The starting design was an 87-residue minibinder that sat with its second and third helices, and the loop between them, against a DUF4440 domain-containing protein from Actinomycetes.

The target read: MTERQNEVLAVLGKLADAWNDGDAAAYASHFTEDADYVTFFGMNMPGRALIESSHRSLFEGPMKGSKLVPGSGEPKVRFVRPDVAIVVSGGGSSLSGGAKPEPGRESTLTYVLVEESGGWRVASFQNTRVSDPAAGARPNEERRTLG

The binder began as: SIFEALLKALNSPISNEQLSAIAKITFGMWHYFMGPDWKFINLPGGKDPKDLNVDELSPEEKEKLKKYLRGAVKYLEPLMEQYKKQQ

This is the structural model for those sequences.
Amino acid sequence: MTERQNEVLAVLGKLADAWNDGDAAAYASHFTEDADYVTFFGMNMPGRALIESSHRSLFEGPMKGSKLVPGSGEPKVRFVRPDVAIVVSGGGSSLSGGAKPEPGRESTLTYVLVEESGGWRVASFQNTRVSDPAAGARPNEERRTLG
Amino acid sequence: SIFEALLKALNSPISNEQLSAIAKITFGMWHYFMGPDWKFINLPGGKDPKDLNVDELSPEEKEKLKKYLRGAVKYLEPLMEQYKKQQ
Repeated sequence: MTERQNEVLAVLGKLADAWNDGDAAAYASHFTEDADYVTFFGMNMPGRALIESSHRSLFEGPMKGSKLVPGSGEPKVRFVRPDVAIVVSGGGSSLSGGAKPEPGRESTLTYVLVEESGGWRVASFQNTRVSDPAAGARPNEERRTLG
Repeated sequence: SIFEALLKALNSPISNEQLSAIAKITFGMWHYFMGPDWKFINLPGGKDPKDLNVDELSPEEKEKLKKYLRGAVKYLEPLMEQYKKQQ
């Protein structure tokens, strides 16, 4: 990876560190002021302030003690402009704090990052929960129609 | 709003029966947004919601449960506002 790619990917590491510390302010600081955060269920949290307060609430409640964990593949980094990067990465959260997300909690994550005077920040984040592709290839008795 | 009422109760002295009812309401609302397959891990007492018995919790565990529920309710409030705008 180039030095520029390493700078962009370091933001993902800082996000994981902040999440794993339960530090909502640090987590949100890596987003631009007007960033969009799209949840795995398709709702947007517009703006750094809402991203911060919503994650504070998660870390006090149903996501307390959770960890961000990487997916099995390498992140893909692409510079669409010198100061704009798109990252596609696997990963997710482990609610128990283990090394892997619980089954069904794996995601493919898309980050759009912009370079600001203080470094790279996430301008747009999309969390897509992975459907098990083997469900369509499994024995017939386990196969289901998507609803 | 329901969210204001739940948060007011969770910041007040409440009975075990009230805390149990608030928990059921909160978990139901959470499943509405997050899906029925959400697993509530790290609940005080280490139980699933269906097995949660507030009468068996220590005072410390009840305060942790109230904090957990406040977090869940606070997270859901802005989501409900966005959901209403999409209607």

The binder's Trp30, Met34, Trp38 and Tyr75 covered a largely nonpolar surface around the target's Phe40, Phe41, Leu58 and Pro62. Every structure and binding effect here was computed; none was measured. Each step mutated the baseline, the best binder so far, which changed only when a variant beat it.

We began with Trp38 to Ser and Asn42 to Ser, in the loop. The tryptophan had rested on the target's Phe40, Pro62, Met63 and Leu95, and the asparagine had hydrogen-bonded to the backbone of target Lys64. In silico, the pair lowered affinity. Neither serine held a steady contact, probably for lack of reach.

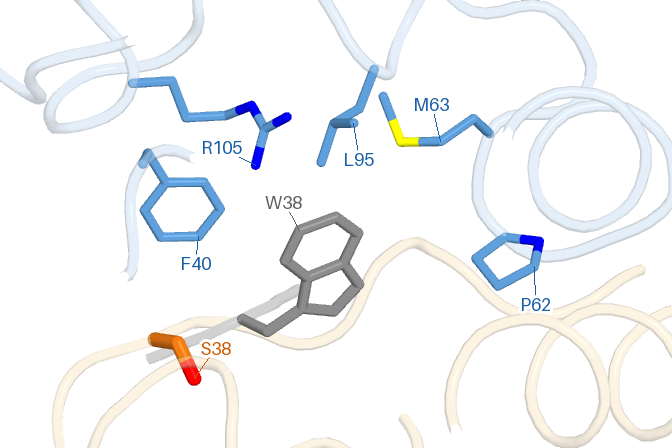
Trp38 to Ser near target Phe40, Pro62, Met63 and Leu95, with the old side chain gray, the new one orange and target residues blue. Each close-up shows one of several predicted models, with close polar atoms joined by dashes; some don't hold up in repeat predictions, and the text doesn't count them.

Next came Asn42 to Val alone, replacing that hydrogen-bonding amide. The computed call was that binding went down. Valine made no lasting contact and the binder shifted: its Asp37 gained salt bridges to target Arg105 and Arg129, but its Trp38 and Ile41 left target Leu95. The hydrogen bond may have been positioning the loop.

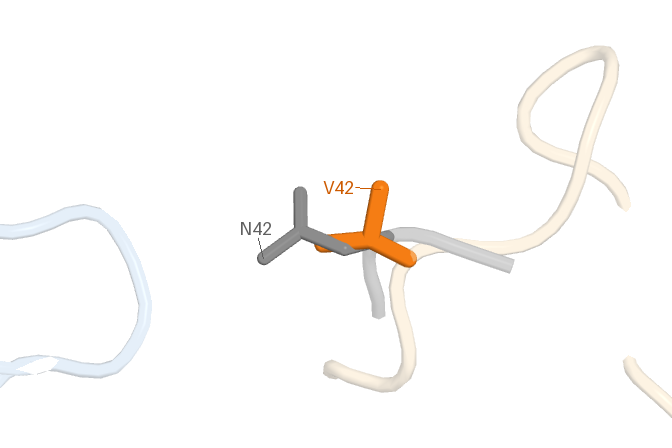
Asn42 to Val, with the old binder laid onto the new pose.

Asn42 to Ala put a smaller residue in the same place. This variant was predicted to be less able to bind. Alanine only grazed target Leu95 and the pose moved again, suggesting that the missing amide mattered more than valine's shape.

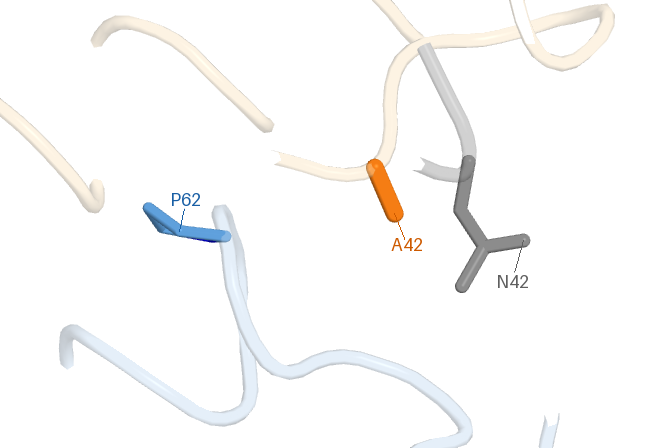
Asn42 to Ala near target Pro62, with the old binder laid onto the new pose.

On the third helix, Gln82 to Val changed a residue lying against target Met43. The modelled verdict was detrimental. Valine still touched that methionine, so the contacts did not explain the loss.

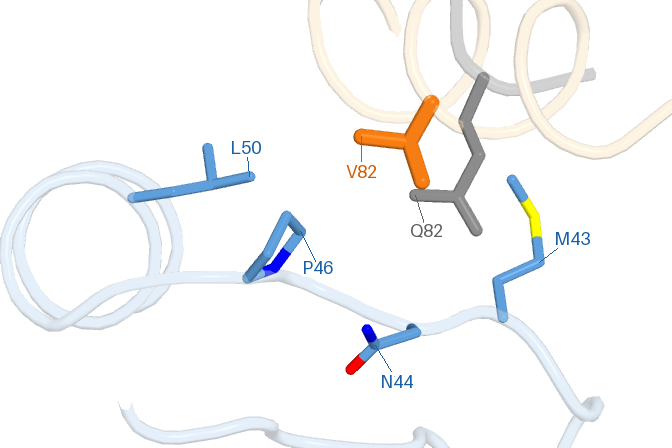
Gln82 to Val beside target Met43, Asn44, Pro46 and Leu50.

Phe33 to Val came with Ile41 to Pro. The phenylalanine had brushed target Phe41, and the isoleucine had leaned on target Leu95 and Ser96. Predicted binding dropped sharply. Valine settled against target Phe41 and proline against target Pro62 and Leu95, while binder Trp38 lost that leucine, changes that hardly explained so large a fall.

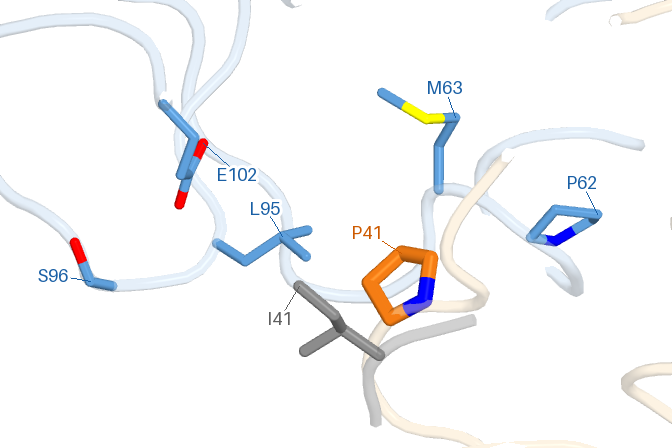
Ile41 to Pro near target Pro62, Leu95 and Ser96.

Then came Lys39 to Arg and Gln82 to Lys, where the old residues had skimmed target Leu95 and contacted target Met43, respectively. Computed binding, we noted, went far down. The binder could no longer be placed reliably; perhaps a positive charge sat poorly beside the methionine, though either mutation could have been responsible.

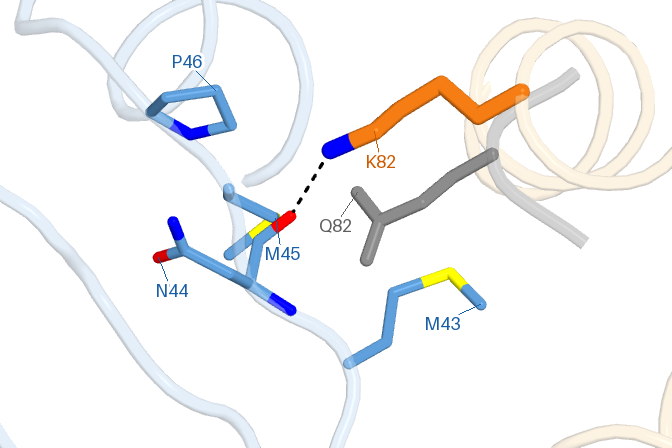
Gln82 to Lys beside target Met43, Asn44, Met45 and Pro46.

Lys74 to Arg and Tyr75 to Arg replaced a salt-bridge partner of target Glu60 and a ring lying on target Phe41, Ser54 and Leu58. In silico, affinity fell steeply. No trustworthy pose emerged, plausibly because a charged group now faced a mostly nonpolar patch.

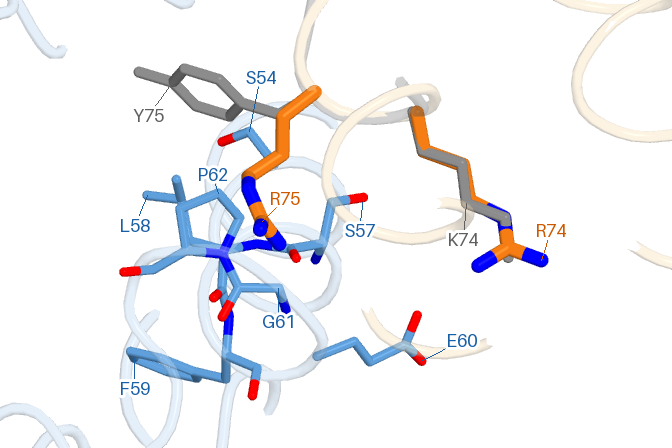
Lys74 to Arg and Tyr75 to Arg, laid onto the earlier pose, near target Ser54, Leu58 and Glu60.

Ile41 to Pro returned, now with Tyr68 to Leu, at a position touching target Gly61 and Pro62. The computed call was that binding went up, and both mutations entered the baseline. Proline kept the isoleucine's partners, target Leu95 and Ser96, while leucine scarcely reached the tyrosine's. Proline may have stiffened the loop, and its presence here cast suspicion on Phe33 to Val for the earlier loss.

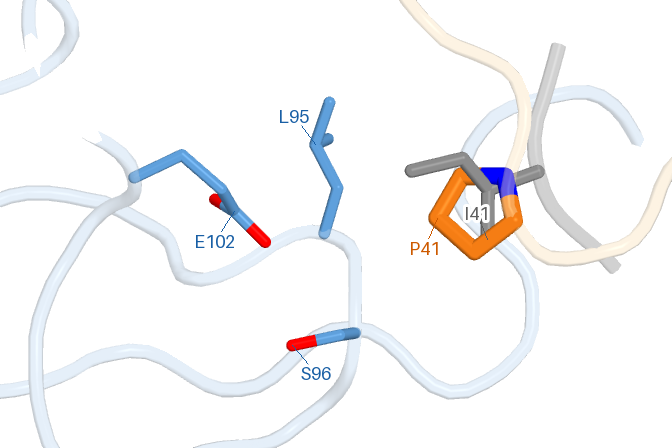
Ile41 to Pro beside target Leu95, Ser96 and Glu102.

Trp38 to Arg and Phe40 to Tyr altered two rings in the binder's loop, the first then on target Met63, Leu95 and Arg105, the second on target Pro62. The variant was predicted to be far less able to bind. Its placement became uncertain, possibly because the new arginine was repelled by the target's Arg105.

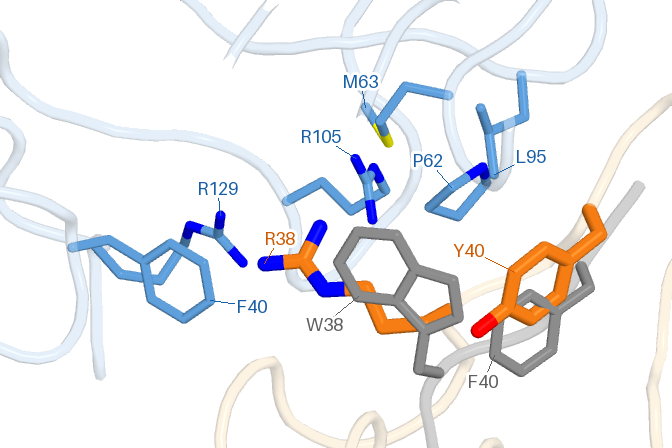
Binder Trp38 to Arg and Phe40 to Tyr near target Pro62, Met63, Leu95 and Arg105.

On the second helix, Met34 to His changed a residue nestled against target Phe40 and Phe41. The modelled verdict was beneficial, and histidine was carried forward. It kept both partners, and a flat ring may have suited them better than a flexible chain. Farther along, binder Gln82 and Gln86 picked up target Pro46 and Met43.

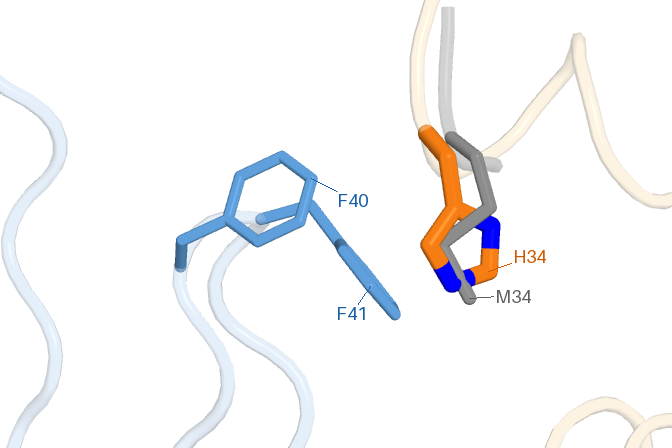
Met34 to His against target Phe40 and Phe41.

The next step combined Pro41 to Ala and Leu68 to Ile, at positions touching target Leu95 and Pro62, respectively. Predicted binding stayed level, so neither was kept. Both contacts survived and isoleucine added target Gly61, suggesting some latitude for modest nonpolar side chains.

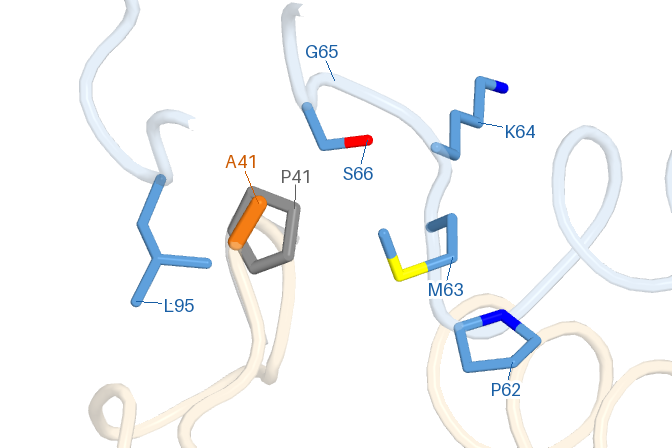
Pro41 to Ala near target Pro62, Lys64 and Leu95.

Lys47 to Gln changed a loop residue with no regular partner, and Leu79 to Phe one resting on target Phe41 and Met43. Computed binding stayed put, as did the baseline. Glutamine brushed target Ser96, and phenylalanine also reached target Thr39 and Met45. Touching more of the target did not guarantee a better prediction.

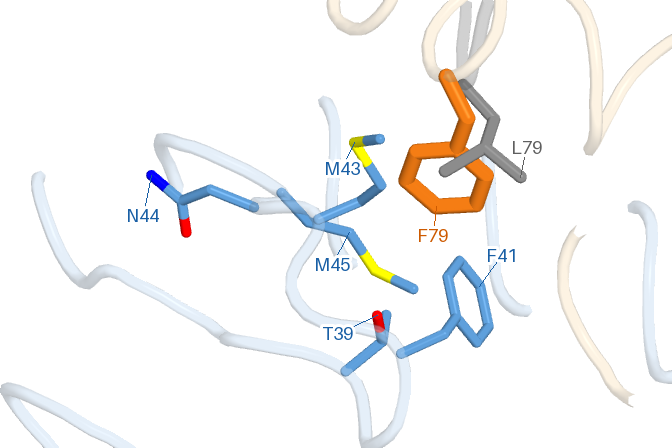
Leu79 to Phe among target Thr39, Phe41, Met43 and Met45.

Lys39 to Pro came with Pro78 to Ile. The lysine had just skirted target Leu95 and Arg105; the old proline had contacted target Leu50. In silico, the pair raised affinity, and both joined the baseline. Isoleucine spread across target Met45, Leu50, Ser53 and Ser54, while the new proline made no persistent contact. Better packing and a helix relieved of proline were likely reasons, although a stiffer loop could also have contributed.

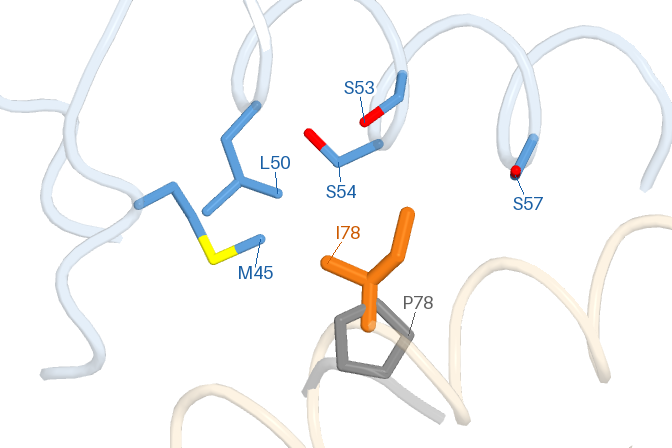
Pro78 to Ile against target Met45, Leu50, Ser53 and Ser54.

His34 to Ser and Ile78 to Tyr then changed the residues covering the target's paired phenylalanines and its Leu50 patch. The computed call was that binding went far down. There was no dependable pose; serine may have been too small for one site, or tyrosine too bulky for the other.

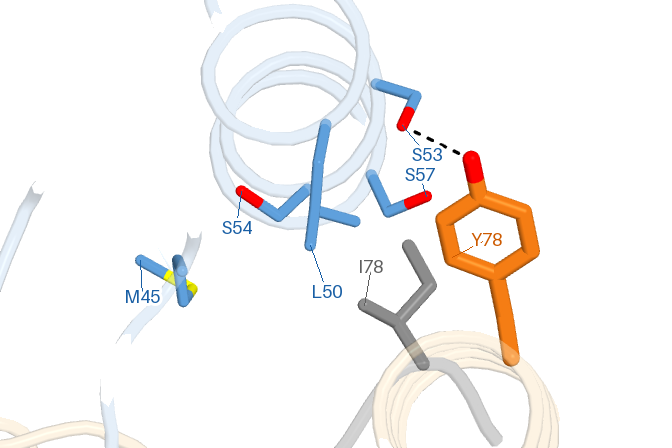
Ile78 to Tyr near target Met45, Leu50, Ser53 and Ser54.

Pro41 to Trp put a large ring where proline had met target Pro62 and Leu95. This was predicted to leave the binder less able to bind. Tryptophan kept only target Pro62, and binder Asn42 lost its hydrogen bond to target Lys64, as though the bulk had pried the loop away.

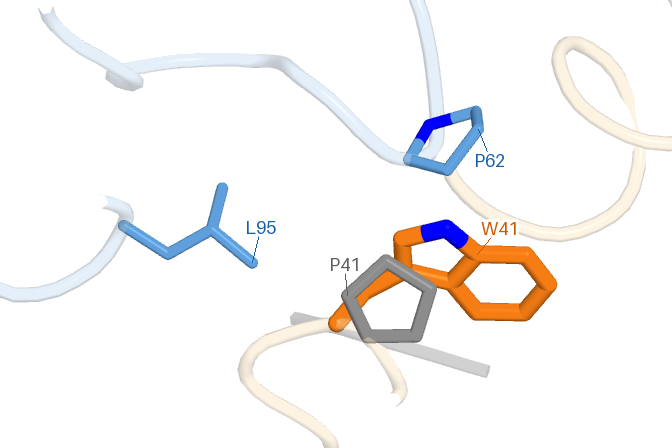
Pro41 to Trp beside target Pro62 and Leu95.

Lys74 to Arg now came alone, at the salt bridge with target Glu60. The modelled verdict was inconsequential, and lysine stayed. Arginine only grazed target Ser57 and Glu60, so the bridge seemed dispensable, which made Tyr75 to Arg the likelier cause of the earlier collapse.

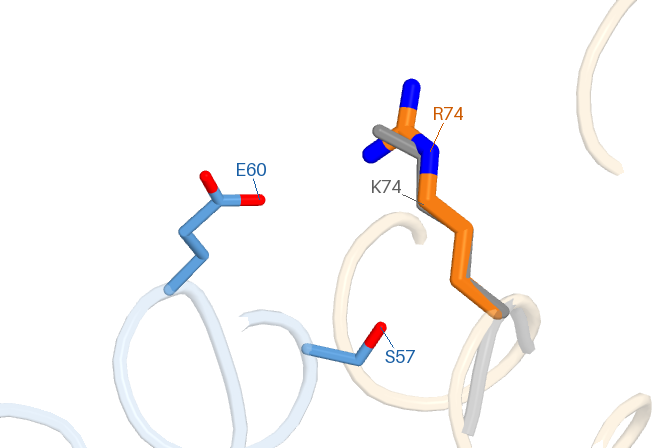
Lys74 to Arg near target Ser57 and Glu60.

Tyr75 to Ile and Leu79 to Ile replaced a ring on target Ser54 and Leu58 and a leucine on target Phe41, Met43 and Met45. Predicted binding dropped heavily. Of those partners only Met45 was lost, but binder Trp30, Phe33 and His34 also shed contacts. Side chains branching close to the backbone may have disturbed how both helices sat.

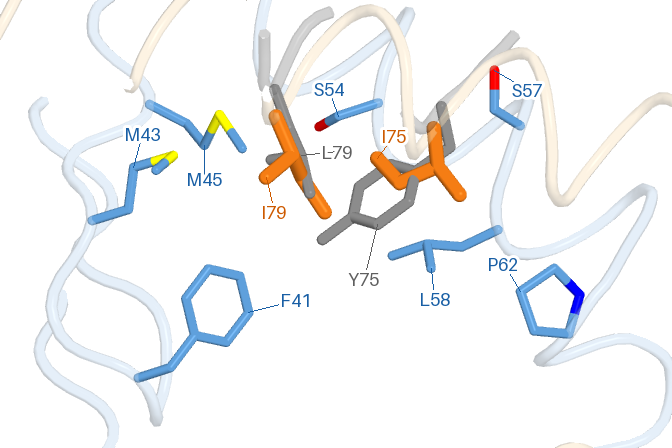
Tyr75 to Ile and Leu79 to Ile near target Phe41, Met43, Met45 and Leu58.

Trp38 to Tyr and Tyr75 to Phe exchanged one aromatic for another, the first on target Phe40, Met63 and Arg105, the second on target Ser54 and Leu58. Computed binding, we noted, went down a long way. The new tyrosine hydrogen-bonded to target Arg105 but missed target Met63, while phenylalanine kept its predecessor's partners. The smaller loop ring was a plausible cause, but the hydroxyl lost from binder position 75 could not be ruled out.

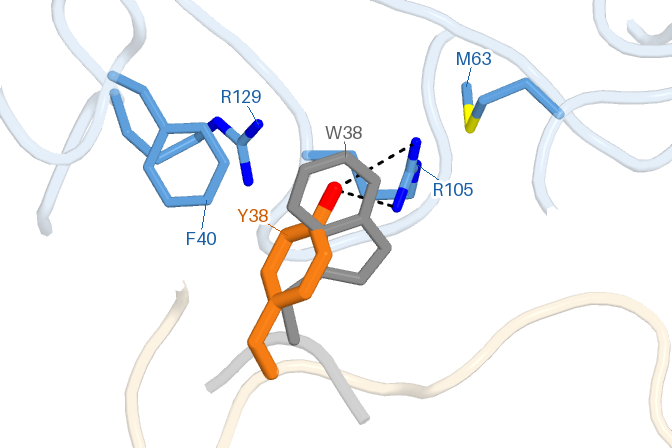
Trp38 to Tyr near target Phe40, Met63, Arg105 and Arg129.

Leu68 to Tyr restored the original residue beside target Gly61 and Pro62, while Ile78 to Leu changed the cover over the target's Leu50 patch. In silico, affinity hardly moved, and neither was adopted. Tyrosine kept both partners, and leucine kept all but target Met45. Position 68 thus looked tolerant, hinting that Ile41 to Pro had supplied their earlier shared gain.

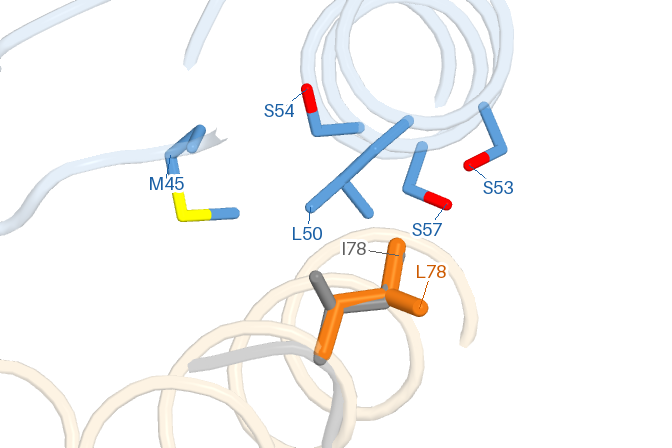
Ile78 to Leu near target Met45, Leu50, Ser53 and Ser54.

The best design carried Met34 to His, Lys39 to Pro, Ile41 to Pro, Tyr68 to Leu and Pro78 to Ile. It had a confidently modelled interface and was predicted to bind far better than the start.

Its sequence was: SIFEALLKALNSPISNEQLSAIAKITFGMWHYFHGPDWPFPNLPGGKDPKDLNVDELSPEEKEKLKKLLRGAVKYLEILMEQYKKQQ

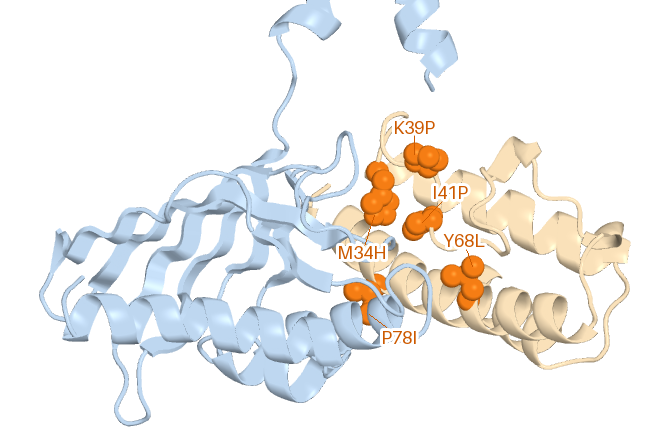
The whole final complex, with the target pale blue, the binder pale orange and side chains that differ from the start as orange spheres.

So what did this target want? On the binder's helices, the predictions favored histidine at 34 against the target's Phe40 and Phe41 and, judging from paired mutations, phenylalanine at 33, tyrosine at 75, isoleucine or leucine at 78, and leucine or phenylalanine at 79. In its loop, they favored asparagine at 42 for bonding to the target's backbone, something compact at 41 and, again from pairs, tryptophan at 38. Binder positions 68 and 74 allowed some freedom. The predictions ran against losing the amide at 42, bulk at 41 and valine at 82, and against combinations that shrank the interface's rings or put positive charge on its nonpolar patches.